# Fitting a nanobody to a bacterial NADPH-dependent oxidoreductase

Our target was a bacterial NADPH-dependent oxidoreductase: MITIIAGTNRPDANSRKVAHSLLRFYENAGKQAQILDLADLPQEIFLPESYGEKPAGFQPFADSVLASSGLHVVTPEYNGGFPGILKYFIDMLPFPESFEDRPVAFTGVAAGMFGALRPVEQLQQIFAYRNAHIYPSRVFIMKVNDVLNDAGELDDAEIAGRLKEQSEGFAAFVAQLNKK

And our starting binder was this nanobody: QVQLQESGGGLVQAGGSLRLSCAASGGTLSINIMGWFRQAPGKEREFVAASSWNIGATYYADSVRGRFTISRDNAKNTVYLEMNSLKPEDTAVYYCAASYGVYSDQNIDRRFDFWGQGTQVTVSS

Computed backbone of the complex, before any changes:
């Protein structure tokens, strides 16, 4: 199971639309995937006491990460970084088992010209610090509103091809690491 | 794309029973949850029941708990809704829904990715 993390809680986010495209690429490659949308996290996770005792509604999200053979993080760029909700989610996951030896891939999504380059590099540092296996091939989707159609599907063959190649390569990377 | 096909709707007398079926096809490898919603005339669509693959649980709206039973056949990617002790208030179009998403019992009624066309259930007094 590949868990695709839609890395924002913003309504109608382009990151969620891209996450659905990735899921189709994984499924077409015969790899089971799921979407973990940060908009679905329980509001109680933000209470100070949740550091010590996670709300019951958080457990399925934590379990999904723990059961994942690999993570594919899709992030926008907010204020030169990744969204605060994504960092908070990372901080709330079980340590060390959520990250250690877990393969992770990254896709950036932005309206601007850099495709969320900065957030992706920041996240790579965080996951590498936590001993994750960083898949090196990243995709940066620039001017995302120009490459999604009205149905929220990718309408640019070059971008779709890069995501297809990334997902197939990551699925193979995950399979190779899990043989050990 | 995932396609959902409902069947089993119809006309039934109050106190009667009916069984709805929903078969999923096309891209079903990653479906984590299937369920039922309903919409009565002039009302908003409301959650009825769902069965989750990823947490192995079933969920029911309070209005149907104890009368309706959701079940599934994983080999056929099919979910069933057994509706017993039917009331005129259960009259609605029943929609099958499915999703790739991760859900908790606190947000099971929020967003589903795929929807069937609906099947009419009419309960006469």
């Amino acid at each position: 199971m590949i868990t695709i993390i839609a890395g924002t809680n913003r309504p109608d986010a382009n990151s969620r639309k891209v996450a659905h495209s990735l899921l189709r690429f994984y499924e077409n490659a015969g790899k089971q995937a799921q979407i973990l949308d940060l908009a679905d996290l329980p509001q109680e996770i933000f209470l100070p006491e949740s550091y010590g005792e996670k709300p019951a509604g958080f457990q399925p999200f934590a379990d999904s990460v723990l059961a994942s053979s690999g993570l594919h993080v899709v992030t926008p760029e907010y204020n030169g970084g990744f969204p605060g909700i994504l960092k908070y989610f990372i901080d709330m996951l079980p340590f060390p088992e959520s990250f250690e030896d877990r393969p992770v891939a990254f896709t950036g999504v932005a309206a601007g010209m850099f495709g969320a380059l900065r957030p992706v590099e920041q996240l790579q540092q965080i996951f590498a610090y936590r001993n994750a296996h960083i898949y090196p091939s990243r995709v940066f989707i620039m001017k995302v509103n120009d490459v999604l159609n009205d149905a929220g599907e990718l309408d640019d063959a070059e971008i779709a091809g890069r995501l297809k190649e990334q997902s197939e390569g990551f699925a193979a990377f995950v399979a190779q690491l899990n043989k050990k | 794309q995932v396609q959902l096909q409902e069947s089993g709707g119809g006309l039934v007398q109050a106190g009667g029973s009916l069984r709805l079926s929903c078969a999923a096809s096309g891209g079903t490898l990653s479906i984590n949850i299937m369920g039922w919603f309903r919409q009565a005339p002039g009302k908003e669509r409301e959650f009825v029941a769902a069965s989750s693959w990823n947490i192995g649980a079933t969920y029911y709206a309070d209005s149907v708990r104890g009368r309706f039973t959701i079940s599934r056949d994983n080999a056929k990617n099919t979910v069933y809704l057994e509706m017993n002790s039917l009331k005129p208030e259960d009259t609605a179009v029943y929609y099958c829904a499915a999703s790739y998403g991760v859900y908790s019992d606190q947000n099971i009624d929020r967003r589903f990715d795929f929807w069937g066309q609906g099947t009419q259930v009419t309960v006469s007094s």

Let's begin with the site. A target strand, A33 to D37, ran through it, flanked by helices carrying L23 and E27, the acidic D40 and E44, and a patch around P60, F61 and S64. The nanobody's CDR1 met target E27 through Q34, while Y100 and V102 in CDR3 paired their backbones with target I35.

Numbering is sequential along each chain and follows no antibody scheme, and all edits were in the binder. Every structure and change in binding here was computed, and none was measured.

## The strand and the acidic patch

The first trial combined N32Y, G101Y and N107D, and was predicted to be strongly deleterious. In the starting binder, N32 hydrogen-bonded to target Q34, G101 grazed target I35, and N107 bonded to the backbone of target D40. The variant could not be placed reliably. Tyrosines may have crowded the strand, or aspartate may have repelled D40, but the effects could not be separated.

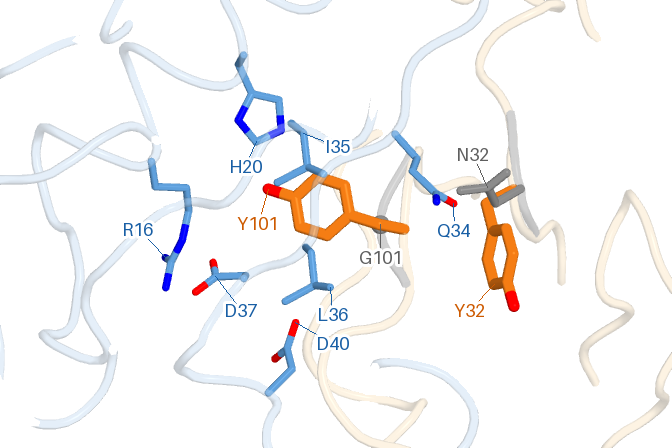
G101Y and N32Y laid onto the earlier pose, with old side chains gray, new ones orange, and target residues, including Q34, I35 and D40, blue. These views use one predicted model apiece and draw its polar contacts as dashes; the text counts only contacts that most of the models share.

Next came Y103L, which was predicted to be beneficial and gave us a new working design. Tyrosine and leucine alike only brushed target P60, so the local contacts did not explain the gain. Elsewhere, binder S30 and N54 gained hydrogen bonds to target E27 and Q34, while binder T28 and N107 lost theirs to E27 and D40. Perhaps the smaller side chain let the loops settle differently.

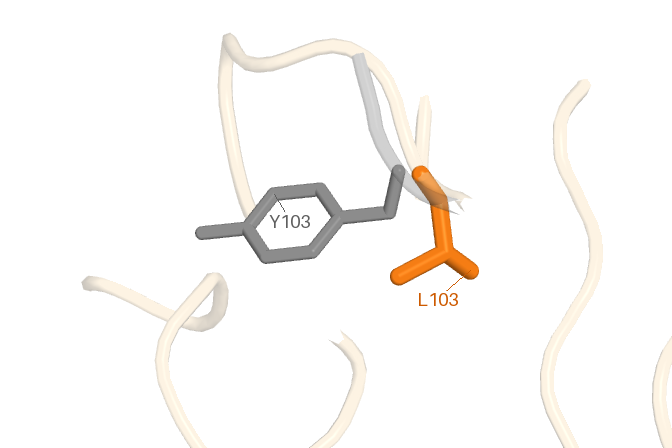
Y103L, with no target residue near enough to draw.

R111K, in CDR3, was predicted to be deleterious. The arginine had formed salt bridges with target D37 and D40, despite lying near the like charge of target R16. Lysine kept those bridges and packed against D40, though binder S30 lost a hydrogen bond to target E27. Charge alone was apparently not the whole story, and arginine's broad guanidinium group may have suited these carboxylates better.

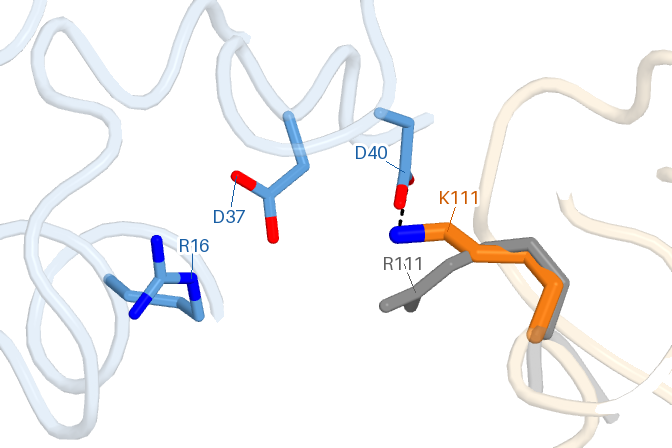
R111K beside target R16, D37 and D40.

For R110N with R111N, the prediction was strongly deleterious. Binder R110 had paired with target D40, and R111 with D37 and D40. With neutral asparagines in their places, no dependable complex emerged. Losing positive charge opposite the acidic patch was a likely cause, though each arginine's share remained unknown.

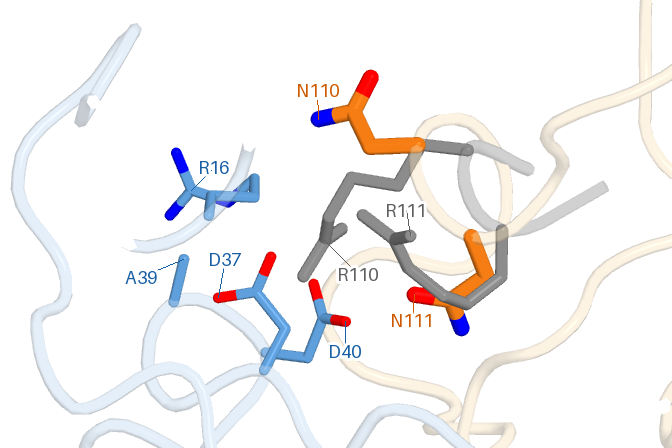
R110N and R111N with target R16, D37, A39 and D40.

Then came Y100N and G101L, together predicted to be beneficial, and both joined the working design. Asparagine preserved the tyrosine's packing against target L23 and its backbone pairing with I35. Leucine rested against I35, which glycine had hardly reached. In CDR1, L29 gained backbone pairing with target A33, while S30 lost its hydrogen bonds to E27. Added hydrophobic contact with the strand was a plausible explanation, but neither edit was tested alone.

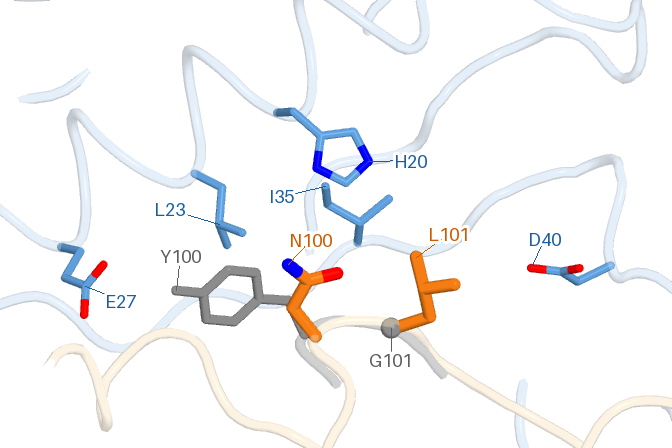
Y100N and G101L among target H20, L23, E27, I35 and D40.

The combination of L103N, D105H and R111N was predicted to be strongly deleterious. Binder L103 and D105 had made only glancing contacts, near target P60 and G57, whereas R111 had held the salt bridges to D37 and D40. The variant had no trustworthy placement. Suspicion again fell on losing the arginine, although its companions could have contributed.

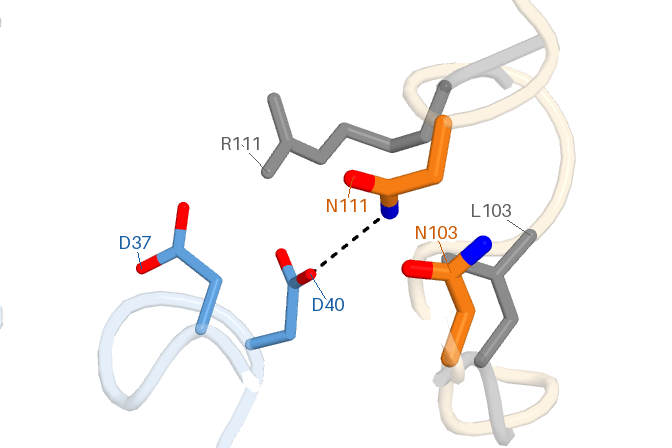
R111N and L103N with target D37 and D40.

## The helix around P60 and the neighboring strand

Moving to CDR2, I55M with Y59W was predicted to be deleterious. Binder I55 had lain against target P60, D63 and S64. Methionine kept D63 but exchanged the others for A67, and tryptophan lost the tyrosine's faint contact with P60. The branched isoleucine may have fitted this helical surface better than a longer, more flexible chain.

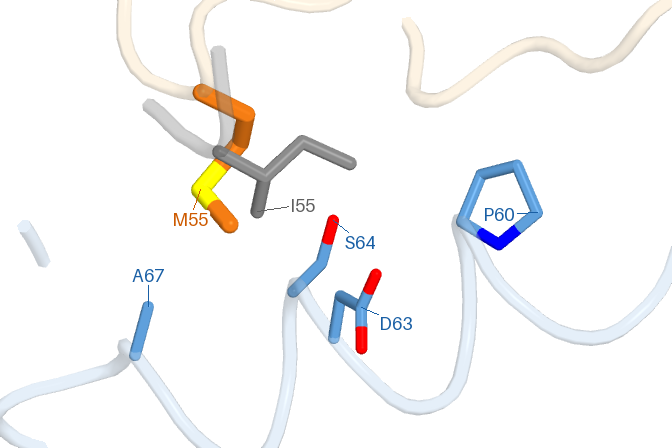
I55M against target P60, D63, S64 and A67.

A single CDR3 edit, S104R, was predicted to be strongly deleterious. Serine had sat against target G57, and with arginine the bound arrangement became uncertain. A glycine in a helix lets a partner approach closely, so there may have been little room for a long, charged side chain.

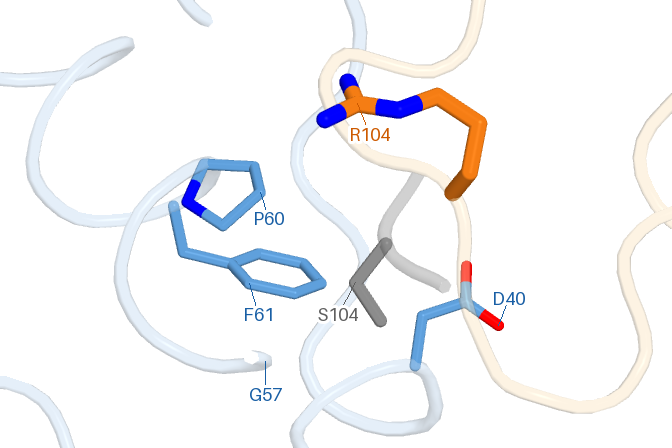
S104R laid onto the earlier pose, with target D40, G57, P60 and F61.

What about L101P? It was predicted to be strongly deleterious. Leucine had packed against target I35, and the proline variant gave no convincing complex. Remember that binder residues 100 and 102 both paired their backbones with I35. A proline between them could have distorted that stretch, besides giving up leucine's packing.

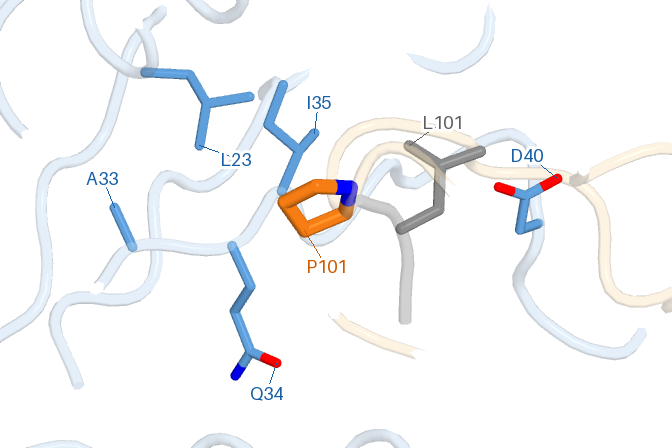
L101P laid onto the earlier pose, with target L23, A33, Q34, I35 and D40.

N32S in CDR1 and W53E in CDR2 were jointly predicted to be strongly deleterious. Binder N32 had packed against target Q34 and hydrogen-bonded to it, while W53 had no persistent target contact. The variant could not be positioned with confidence. Serine might have reached Q34 poorly, or trading a large aromatic for an acid might have unsettled CDR2. This trial alone could not tell us which.

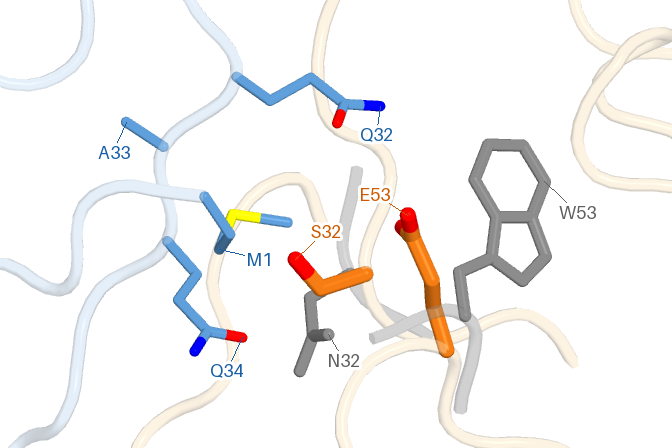
N32S and W53E laid onto the earlier pose, near target M1, Q32, A33 and Q34.

## From D40 across the center of the site

N107S, on its own, was predicted to be strongly deleterious. In the working design, this CDR3 asparagine packed against target D40 and hydrogen-bonded to its backbone and side chain. With serine, no reliable binding mode appeared. Serine is also polar, but it may have been too small to engage D40 adequately.

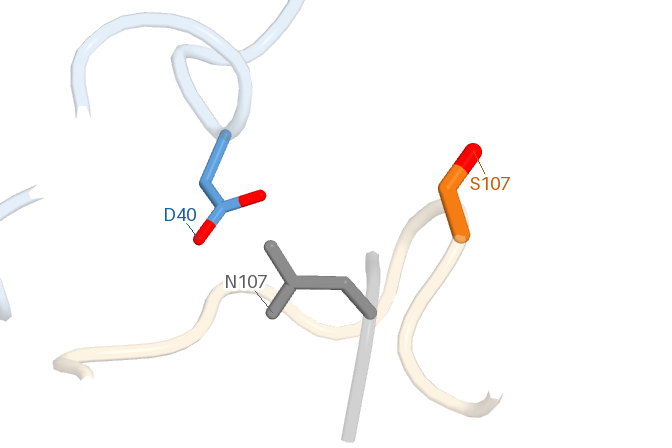
N107S beside target D40.

The pairing of N54Y with V102R was predicted to be strongly deleterious. Binder N54 had touched target M1. V102 had occupied a central position among target Q34, L36, F61 and S64, its backbone bonded to I35. The variant's placement was uncertain. Forcing a long, charged group into that partly hydrophobic niche was a plausible cause, though the tyrosine could not be cleared.

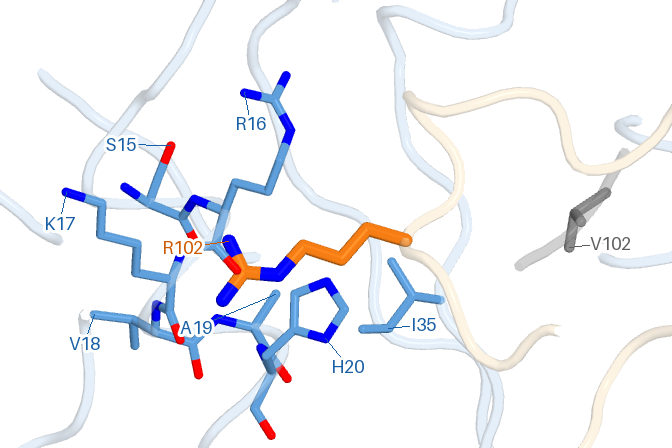
V102R laid onto the earlier pose, with target S15 through H20 and I35.

Next, I55T, S99T and F112Y together were predicted to be deleterious. Threonine at 55 gave up the isoleucine's packing against target P60, D63 and S64, and binder N107 stopped packing against target D40. Positions 99 and 112 in CDR3 had no lasting target contact before or after. The lost helix contact offered the simplest explanation, without excluding effects within CDR3.

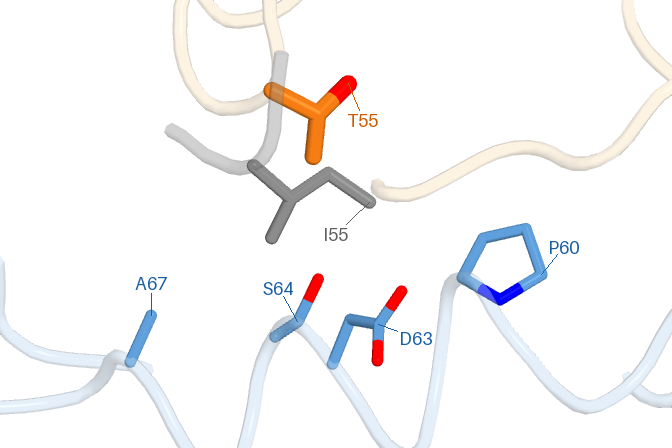
I55T with target P60, D63, S64 and A67.

With I55P and L101K, the predicted effect was strongly deleterious. Proline still packed against target P60 and D63 but lost S64. Lysine only skimmed target H20, I35 and D40, where leucine had rested on I35. Binder Q106 also lost its contacts with target P42 and E44, and N107 lost a hydrogen bond to D40. Poorer hydrophobic fit may thus have disturbed more distant parts of CDR3.

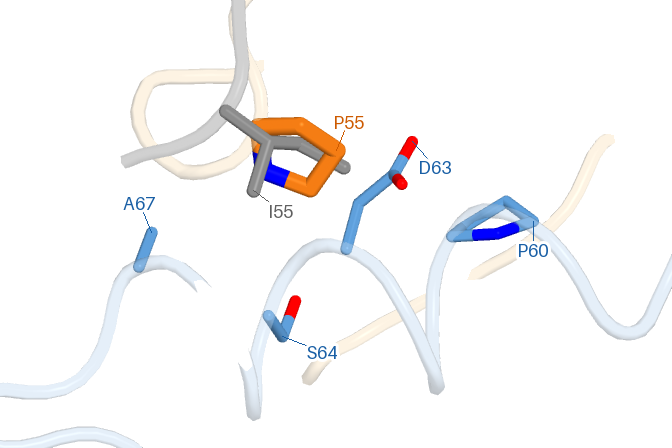
I55P against target P60, D63, S64 and A67.

## The rim and the supporting loop positions

N107T, I108V and D109G were together predicted to be neutral, and the working design stayed as it was. Threonine packed against target D40 without the asparagine's hydrogen bonds, and binder Q106 lost its hold on target P42 and E44. Positions 108 and 109 made no steady contact in either form. Threonine's extra methyl group may have offered something serine could not, or the neighboring edits may have compensated. Either way, those hydrogen bonds appeared dispensable in this setting.

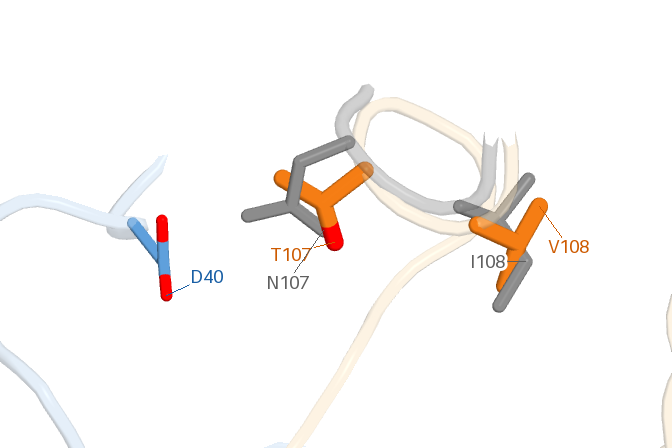
N107T and I108V with target D40.

N54R with D105L was predicted to be strongly deleterious. Binder N54 had rested against target M1, D105 had just grazed G57, and the variant found no dependable placement. Such modest contacts did not explain so large an effect. Both trials that enlarged position 54 fared badly, hinting at limited room, but neither isolated that edit.

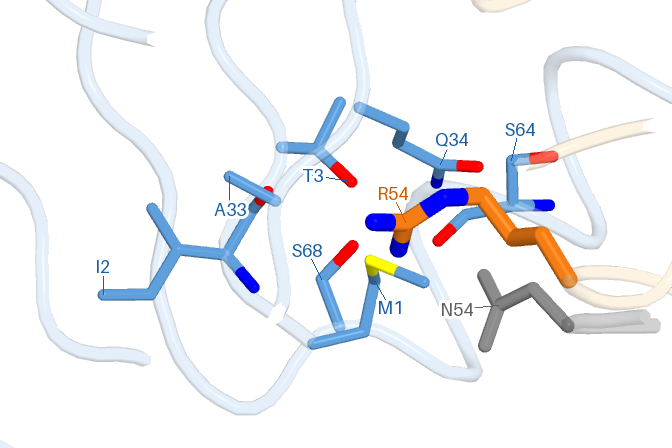
N54R laid onto the earlier pose, with target residues including M1, Q34 and S64.

Then N32S, S52N and F112Y were together predicted to be beneficial, and all entered the working design. Serine kept the hydrogen bond and packing with target Q34, while positions 52 and 112 remained without stable target contacts. Binder S104 gained packing against target P60, and N107 lost its packing against D40. The contacts gave no clear reason for the gain. They did show that serine could serve at 32, making W53E the likelier culprit in the earlier pairing.

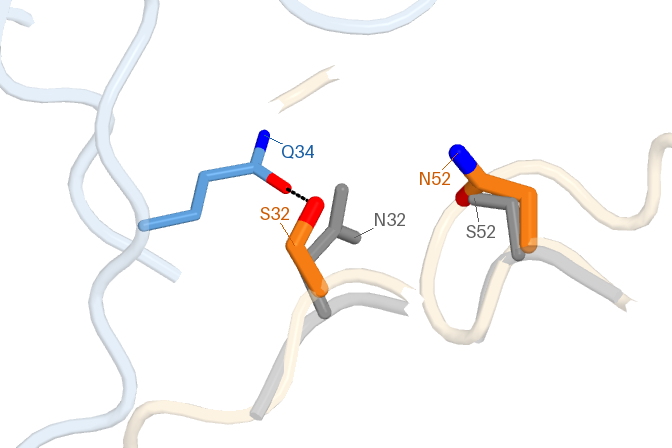
N32S and S52N with target Q34.

D109E was predicted to be deleterious and was not kept. Neither acid made sustained contact with the target. Elsewhere, binder S104 moved from target P60 to F61 and the backbone of D40, binder I55 lost P60, and binder Q106 lost P42. The extra methylene may have acted indirectly, by reshaping CDR3.

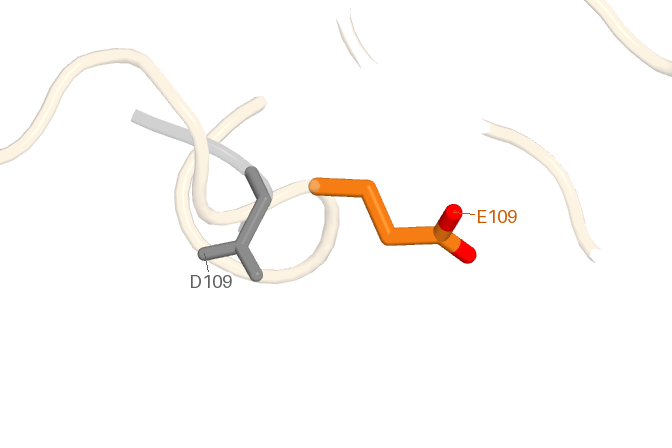
D109E, with no target residue near enough to draw.

## The interface as a whole

The best design overall carried N32S, S52N, Y100N, G101L, Y103L and F112Y. Together these were predicted to be strongly beneficial relative to the start, and the complex was modelled with confidence.

Its sequence was: QVQLQESGGGLVQAGGSLRLSCAASGGTLSISIMGWFRQAPGKEREFVAASNWNIGATYYADSVRGRFTISRDNAKNTVYLEMNSLKPEDTAVYYCAASNLVLSDQNIDRRYDFWGQGTQVTVSS

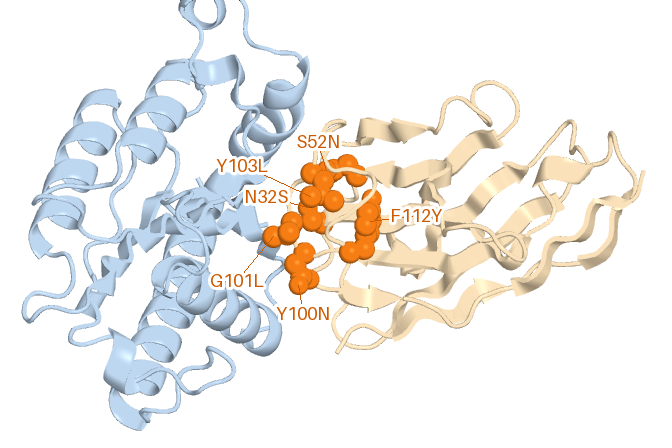
The final complex, with the target pale blue, the binder pale orange, and side chains that differ from the start as orange spheres.

So what did this target want? The predictions favored backbone pairing with its strand, from binder positions 100 and 102 to target I35, and from binder L29 to target A33. Around that pairing they favored aliphatic side chains: leucine at 101 against I35, valine at 102 beside L36 and F61, and isoleucine at 55 on the P60 helix. Position 100 did not need an aromatic ring, and a small polar residue at 32 sufficed for target Q34.

At the acidic patch, they favored arginine at binder 111, even over lysine, and asparagine at 107, with threonine tolerated in one combination. Compact polar residues suited 54 and 104, and binder Q106 extended the interface to target P42 and E44.

The clearest predicted things to avoid were proline at 101, arginine at 104 and serine at 107, followed by lysine at 111 and glutamate at 109. With less certainty, because the edits came in groups, the predictions also argued against neutralizing 111, replacing I55 or W53, enlarging 54, and putting positive charge at 101 or 102.